Designing a minibinder for 4a-hydroxytetrahydrobiopterin dehydratase

The site on 4a-hydroxytetrahydrobiopterin dehydratase is a helical surface where aromatic and aliphatic side chains lie beside charged ones. A binder has to shield the oily patch from water while accommodating the charges around it. All structures and outcomes described here come from computation, and none has been measured.

The target sequence is MEKILQKQWEERDKKLYKAVIFKDFQEAFTFMIRVAFLAEKHNHHPKWTNEWNKVEIWLSTHDAGNVVTEKDRNLAKEIDKLLEPSA

The starting design, a 65-residue minibinder, is SLAEGYELMRETIRHVVRGDPAAAERYLAELEAETRAERDPNDKMMMQIMARVSREELDRLKAAQ

The two are predicted to dock like this:
Amino acid sequence: MEKILQKQWEERDKKLYKAVIFKDFQEAFTFMIRVAFLAEKHNHHPKWTNEWNKVEIWLSTHDAGNVVTEKDRNLAKEIDKLLEPSA
Amino acid sequence: SLAEGYELMRETIRHVVRGDPAAAERYLAELEAETRAERDPNDKMMMQIMARVSREELDRLKAAQ
Repeated sequence: MEKILQKQWEERDKKLYKAVIFKDFQEAFTFMIRVAFLAEKHNHHPKWTNEWNKVEIWLSTHDAGNVVTEKDRNLAKEIDKLLEPSA
Repeated sequence: SLAEGYELMRETIRHVVRGDPAAAERYLAELEAETRAERDPNDKMMMQIMARVSREELDRLKAAQ
């Protein structure tokens, strides 16, 4: 996988936030489709945006009063695995 | 069309997550056919990515069962 620019998850306004910059739109869209599978598997769907090669993700748990819970942390961990180099 | 592709991908995701590879295969095969038929080059590119990732996930499901 080509190098991507990303920061660690940070807590902002009771949400976990991450931005990822890919080489191009195709890599960003590939990532988004993989996240869609994870979101459905976890029954936990992010707010997210895509602008060309940039994907921004916000995670929080609406049913818990719009705060960060273990559902958010678990999904964030699985998303991070998508960004790790393959063995 | 891209709209049809999105709906087929959504159904494929649902069945992969439910652990139903036969149903997922039917929807994914249709997505792959729609992708081949798509004439708009940008839509086709997006549908190709949808199909490729969905096929990878379905293959993982089949290998796990």

The target's nonpolar patch comprises Phe25, Phe29, Ile33, Ala36 and Phe37, bordered by Gln26, Thr30, Arg34, Glu40 and Lys41. The binder meets it with its first and third helices. Each candidate carries mutations in the binder and is compared with the incumbent, the best design so far.

With glycine in place of Ser1, the binder is predicted to hold the target about as firmly as before. Neither residue makes steady contact with the target from this terminal loop, and the starting design remains the incumbent.

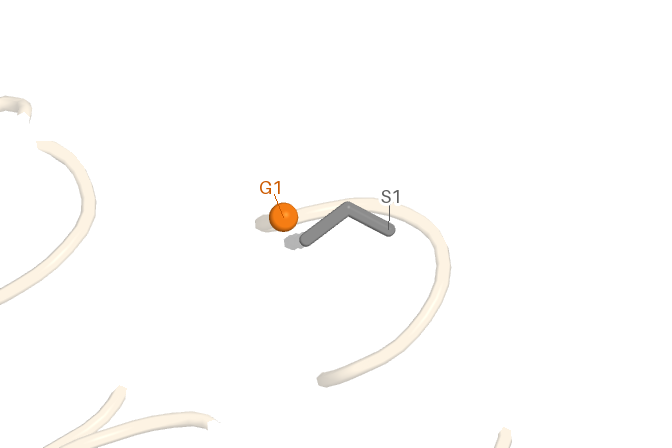
Glycine in place of Ser1, with no target residue near enough to draw; close-ups show old side chains in gray, new ones in orange and target residues in blue. In every panel, a dashed line is a polar contact in that particular model; a bond that most other predictions lack is treated as absent in the text.

The candidate with leucine in place of Glu11, phenylalanine in place of Tyr27, lysine in place of Met46 and methionine in place of Ser54 performs on par with the incumbent in the model. Positions 11 and 27 lie outside the interface. Lys46 still lies against target Phe25 and Phe29, plausibly because its hydrocarbon stem can stand in for methionine. Position 54 trades a faint touch on target Phe37 for one on Ile33, while Phe37 gains binder Val17 and loses Val53. Nothing is kept.

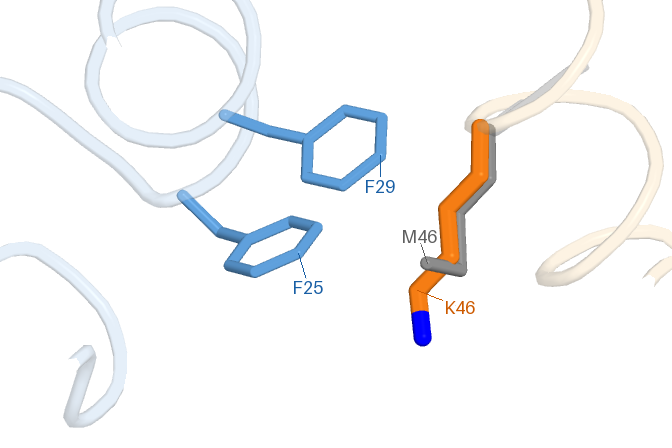
Lysine in place of Met46, with target Phe25 and Phe29.

Predicted binding strength with phenylalanine in place of Met9 is higher than for the incumbent. From the first helix, methionine reaches only target Ile33, whereas the ring covers Phe37 too, and binder Met50 now also meets Ile33. A broad, rigid aromatic side chain probably buries this oily surface more completely. This candidate becomes the incumbent.

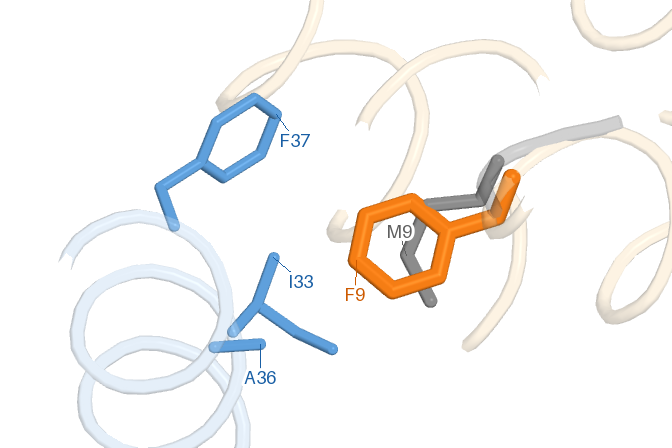
Phenylalanine in place of Met9, with target Ile33, Ala36 and Phe37.

With methionine in place of Phe9, isoleucine in place of Val16, glycine in place of Ala24 and asparagine in place of Ser54, the binder is expected to hold the target less firmly. Position 9 gives up target Phe37, while positions 16 and 54 still touch it and position 24 stays clear of the target. Losing the ring fits the previous result, though the other mutations may contribute. Phe9 stays.

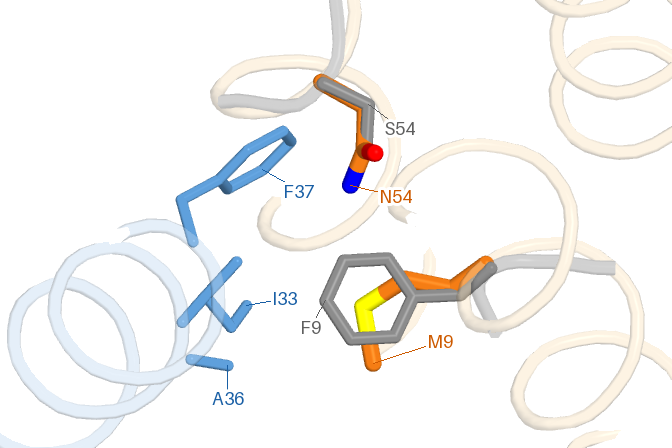
Methionine in place of Phe9 and asparagine in place of Ser54, with target Ile33, Ala36 and Phe37.

Glycine in place of Ser1, now on the Phe9 background, gives a candidate computed to perform on par with the incumbent. The terminus again stays off the target. Binder Ile49 picks up target Ile33 without evident benefit, and Ser1 is retained.

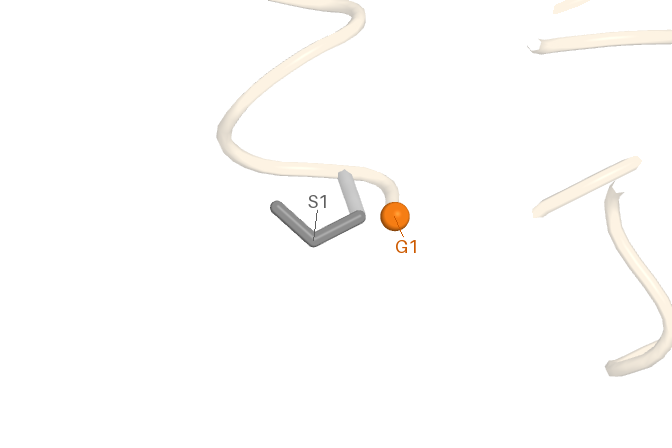
Glycine in place of Ser1, with no target residue within drawing range.

With isoleucine in place of Phe9, arginine in place of Ile13, alanine in place of Val17 and phenylalanine in place of Glu56, predicted binding is far weaker, and the model cannot place the binder reliably. In the incumbent, Ile13 lies against target Ala36, Phe37 and Glu40, Val17 meets Glu40 and Lys41, and Glu56 forms a salt bridge with Arg34. The mutations remove the ring, bring a charge to the oily patch, shorten an edge contact and delete that bridge. Any could matter, and all are dropped.

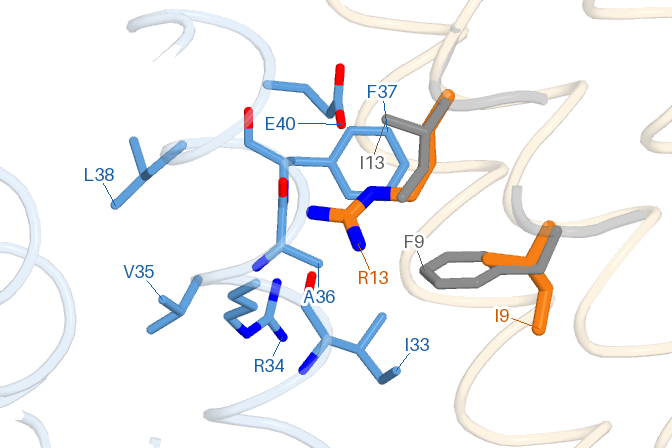
Arginine in place of Ile13 and isoleucine in place of Phe9, laid onto the earlier pose beside target residues Ile33 through Leu38 and Glu40.

With threonine in place of Ser54, the binder is predicted to hold the target less firmly. Both residues touch target Phe37, so the contacts do not explain the loss. Threonine branches at its beta carbon and may sit awkwardly at this point in the third helix. Serine stays.

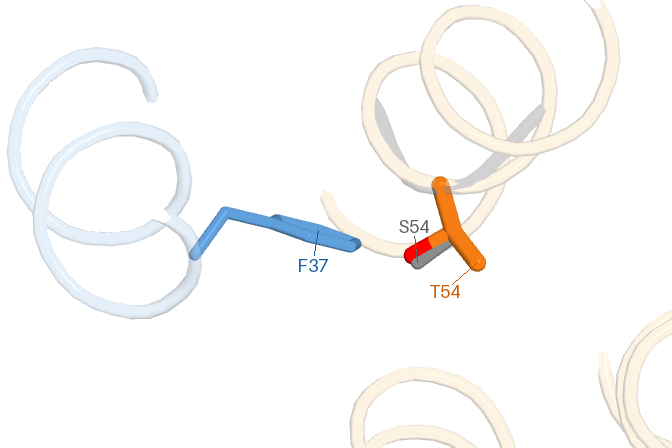
Threonine in place of Ser54, with target Phe37.

The candidate with histidine in place of Phe9, phenylalanine in place of Ile13, isoleucine in place of Val53 and glutamine in place of Glu56 performs far worse in the model, which finds no trustworthy arrangement of the complex. Histidine is more polar than the ring it replaces, position 13 becomes bulkier, and glutamine lacks the charge to pair with target Arg34. Val53, which lies against target Ile33, Arg34 and Phe37, grows only a little. The effects cannot be separated, and the incumbent stands.

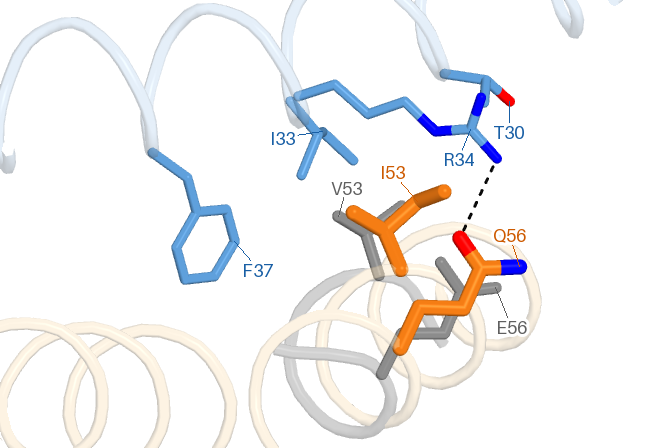
Isoleucine in place of Val53 and glutamine in place of Glu56, with target Thr30, Ile33, Arg34 and Phe37.

Computed binding strength with valine in place of Ile13 is about level with the incumbent's. The shorter side chain keeps target Phe37 and Glu40 but lets go of Ala36, which binder Phe9 takes up, while binder Ile49 gains target Ile33. Neighbors appear to compensate for the missing carbon. The mutation is not adopted here.

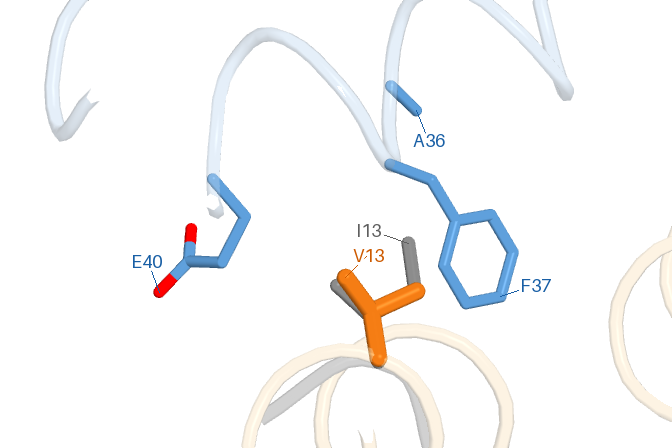
Valine in place of Ile13, with target Ala36, Phe37 and Glu40.

With aspartate in place of Glu57, the binder is expected to hold the target far less firmly. In this incumbent, the glutamate rests against target Phe37 and forms a salt bridge with Lys41. Aspartate keeps the former contact and loses the latter. Since the charge is unchanged, shorter reach is a likely cause, perhaps compounded by aspartate's poorer fit in helices. Glu57 stays.

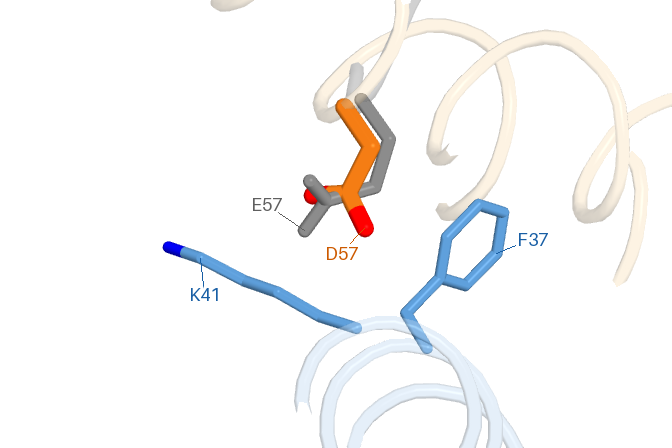
Aspartate in place of Glu57, with target Phe37 and Lys41.

The candidate with leucine in place of Ile49, aspartate in place of Ser54, arginine in place of Glu56 and aspartate in place of Glu57 is predicted to perform far worse, and its position on the target is uncertain. Asp57 is already costly alone, and Arg56 would put a positive charge opposite target Arg34. Position 54 also brings an acid beside target Phe37, and position 49 changes shape over Gln26, Phe29 and Thr30. The set is discarded.

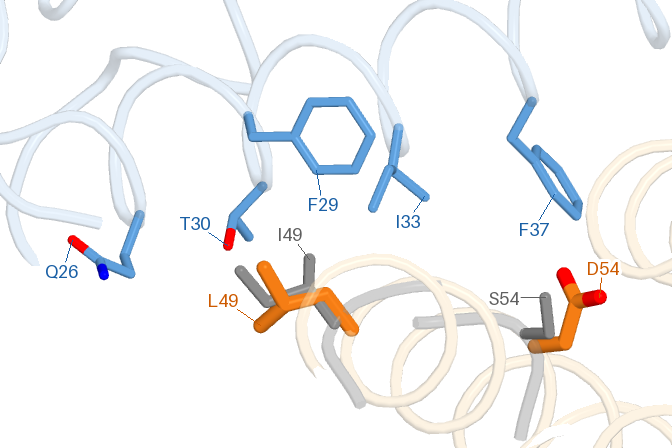
Leucine in place of Ile49 and aspartate in place of Ser54, with target Gln26, Phe29, Thr30, Ile33 and Phe37.

Modelled binding with leucine in place of Ile13, tyrosine in place of Met46, leucine in place of Ile49 and leucine in place of Glu56 is far weaker than the incumbent's. Leu13 and Tyr46 keep their predecessors' partners. Leu49, however, loses target Thr30, binder Met50 loses target Phe29, and Leu56 makes no lasting contact where glutamate paired with Arg34. Both the missing bridge and looser packing along the third helix are plausible causes. None of these mutations is kept.

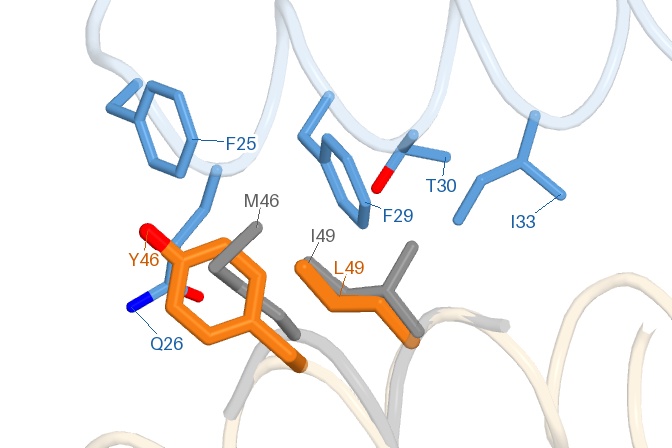
Leucine in place of Ile49 and tyrosine in place of Met46, with target Phe25, Gln26, Phe29, Thr30 and Ile33.

With valine in place of Ile13, arginine in place of Met46, valine in place of Ile49 and isoleucine in place of Val53, the binder is predicted to hold the target more firmly. Ile53 adds target Thr30 to Ile33, Arg34 and Phe37, while Val49 exchanges Gln26 for Ile33. Arg46 stays against target Phe25 and Phe29, where its long stem and flat charged head could suit the rings. Val13 again cedes target Ala36 to binder Phe9. Since Val13 is neutral alone, the gain probably involves the third helix, but no single mutation can claim it. All four pass into the new incumbent.

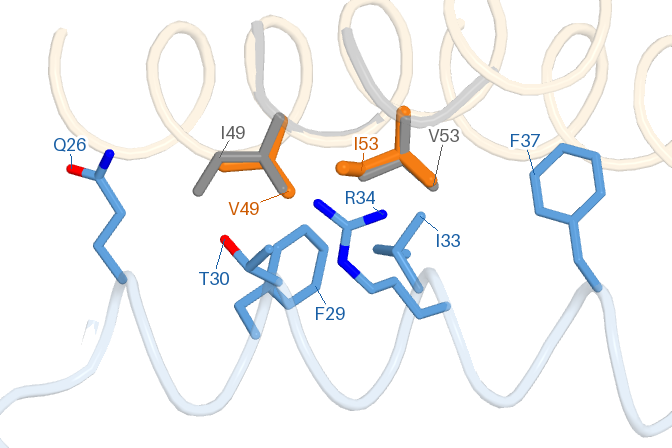
Isoleucine in place of Val53 and valine in place of Ile49, with target Gln26, Phe29, Thr30, Ile33, Arg34 and Phe37.

The candidate with isoleucine in place of Val49 performs on par with the incumbent in the model. It regains target Gln26 and keeps Phe29, Thr30 and Ile33. Either branched residue seems to serve, which leaves Arg46 and Ile53 as the likelier sources of the preceding gain. Val49 remains.

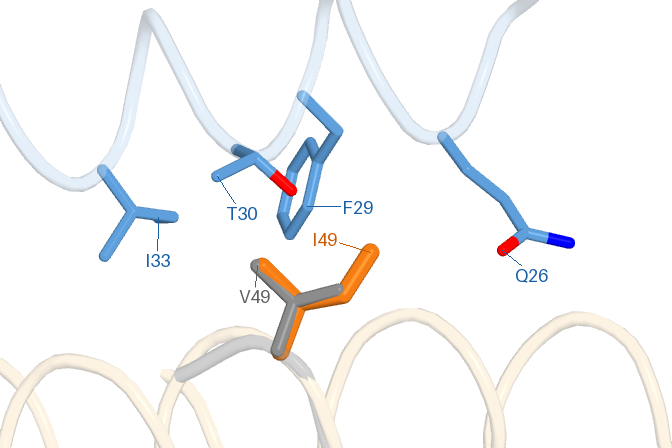
Isoleucine in place of Val49, with target Gln26, Phe29, Thr30 and Ile33.

With tryptophan in place of Val13, asparagine in place of Val17, methionine in place of Arg46 and phenylalanine in place of Met50, expected binding is far weaker, and no dependable complex emerges. Large rings may crowd position 13 against target Phe37 and Glu40, and position 50 against Phe29 and Ile33. Asparagine also replaces a nonpolar contact with target Glu40 and Lys41. Met46 served in earlier incumbents and is a less likely culprit. The incumbent is unchanged.

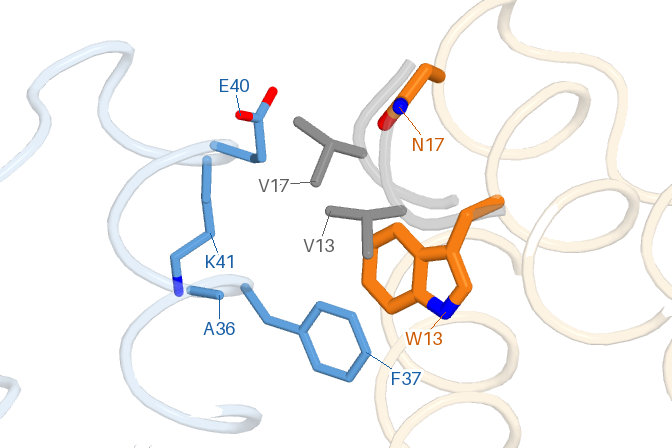
Tryptophan in place of Val13 and asparagine in place of Val17, with target Ala36, Phe37, Glu40 and Lys41.

With tryptophan in place of Phe9, threonine in place of Val13, phenylalanine in place of Val49 and tryptophan in place of Glu57, the binder is predicted to hold the target far less firmly, and its placement is unresolved. Positions 9, 49 and 57 all gain bulk where they already touch the target, and position 13 brings a hydroxyl toward target Phe37. Overfilling is a reasonable but unproven explanation, and the candidate is dropped.

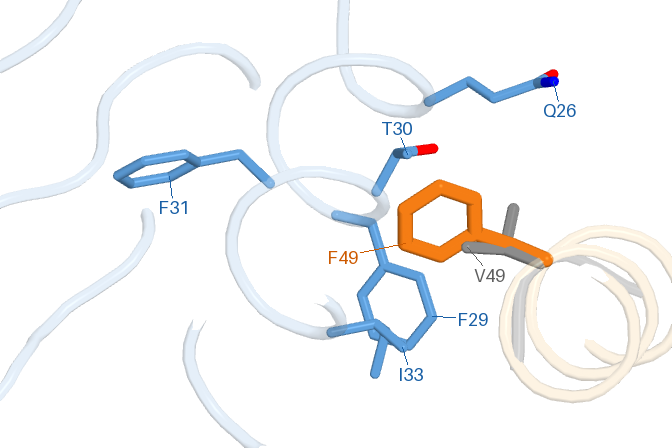
Phenylalanine in place of Val49, laid onto the earlier pose beside target Gln26, Phe29, Thr30, Phe31 and Ile33.

Threonine in place of Ser54, tried on the current incumbent, gives a candidate computed to perform worse. Serine only grazes target Phe37 here and threonine meets it more fully, so added contact does not account for the result. The same penalty on both backgrounds supports a poor local fit, and serine is retained.

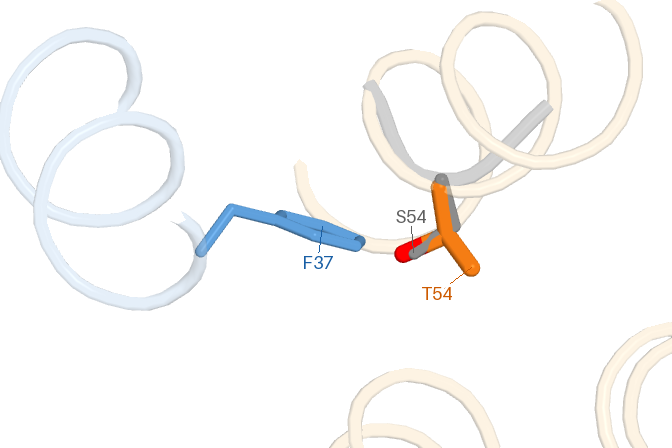
Threonine in place of Ser54, beside target Phe37.

With glutamate in place of Arg46, lysine in place of Arg52, arginine in place of Ile53 and aspartate in place of Glu57, predicted binding is far weaker, and the binder sits differently. Glu46 leaves target Phe25 and Phe29 for Gln26. Arg53 abandons target Ile33 and Phe37 and pairs with Glu27, while Asp57 leaves Phe37 to pair with Arg34. Lys52 has no steady contact, whereas Arg52 sat near the like charge of target Arg34. The new salt bridges apparently cannot repay the lost nonpolar cover, and the incumbent stands.

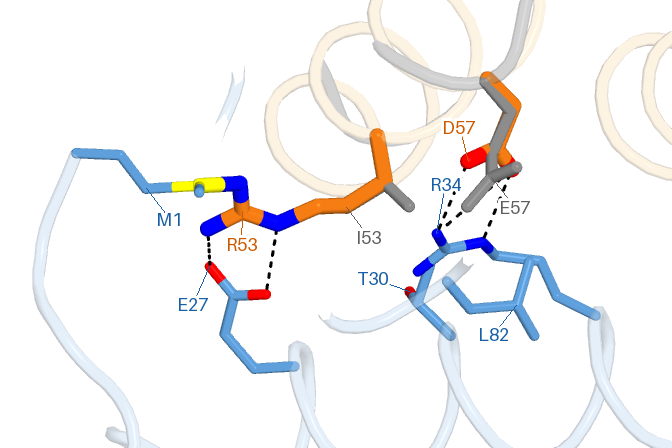
Arginine in place of Ile53 and aspartate in place of Glu57, with the old binder laid onto the new pose beside target Met1, Glu27, Thr30, Arg34 and Leu82.

With methionine in place of Val16, histidine in place of Met45, tryptophan in place of Ile53 and methionine in place of Ser54, the binder is expected to hold the target far less firmly, with no credible docked position. Tryptophan may be too large for the central spot that Ile53 fills. Positions 16 and 54 also grow beside target Phe37, and position 45 turns more polar against Phe25 and Gln26, so the cause remains open. Nothing is carried forward.

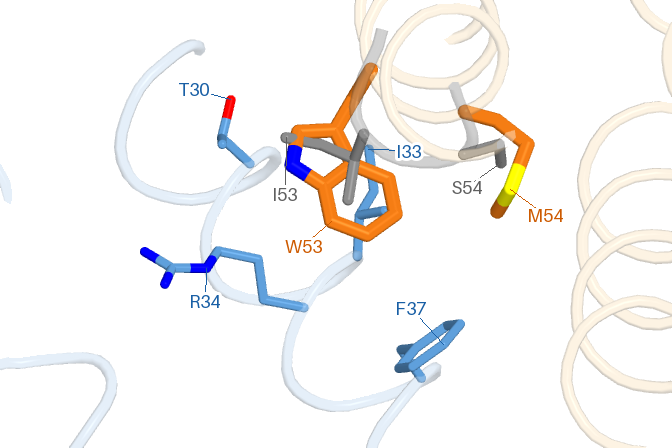
Tryptophan in place of Ile53 and methionine in place of Ser54, with target Thr30, Ile33, Arg34 and Phe37.

The best design overall differs from the start by Phe9, Val13, Arg46, Val49 and Ile53. It is predicted to bind far better than the starting design, with a confidently modelled interface.

Its sequence is SLAEGYELFRETVRHVVRGDPAAAERYLAELEAETRAERDPNDKMRMQVMARISREELDRLKAAQ

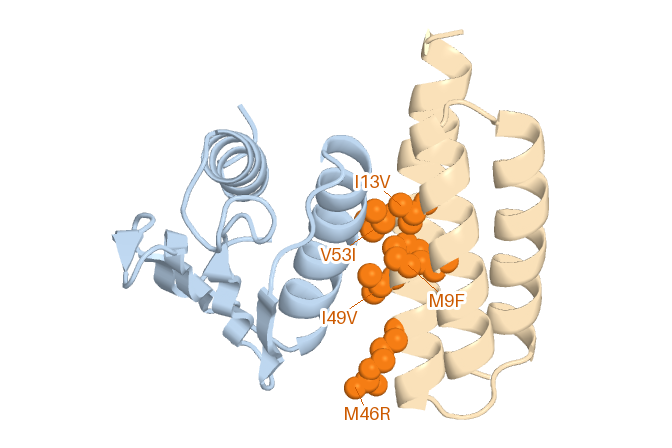
The final complex, with the target pale blue, the binder pale orange and side chains that differ from the start as orange spheres.

The predictions favor close nonpolar cover of target Phe29, Ile33 and Phe37. On the binder's first helix, that means phenylalanine at position 9, valine or isoleucine at 13, and the valines at 16 and 17. On the third, it means valine or isoleucine at 49, methionine at 50 and a branched aliphatic residue at 53, where the best design has isoleucine. Toward target Phe25, Met45 and a long-stemmed residue at 46, such as arginine or methionine, complete the cover.

At the charged border, the predictions favor glutamate at binder positions 56 and 57. Glu56 pairs with target Arg34, and every candidate replacing it fares far worse, though always with other mutations. Glu57 lies against target Phe37, but its bridge to Lys41 is absent from the final model. The clearest mutations to avoid are aspartate at 57 and threonine at 54, each harmful alone in the model. Combined mutations also argue, less conclusively, against large rings at 13, 49, 50 and 53, and against charges at 13 and 53.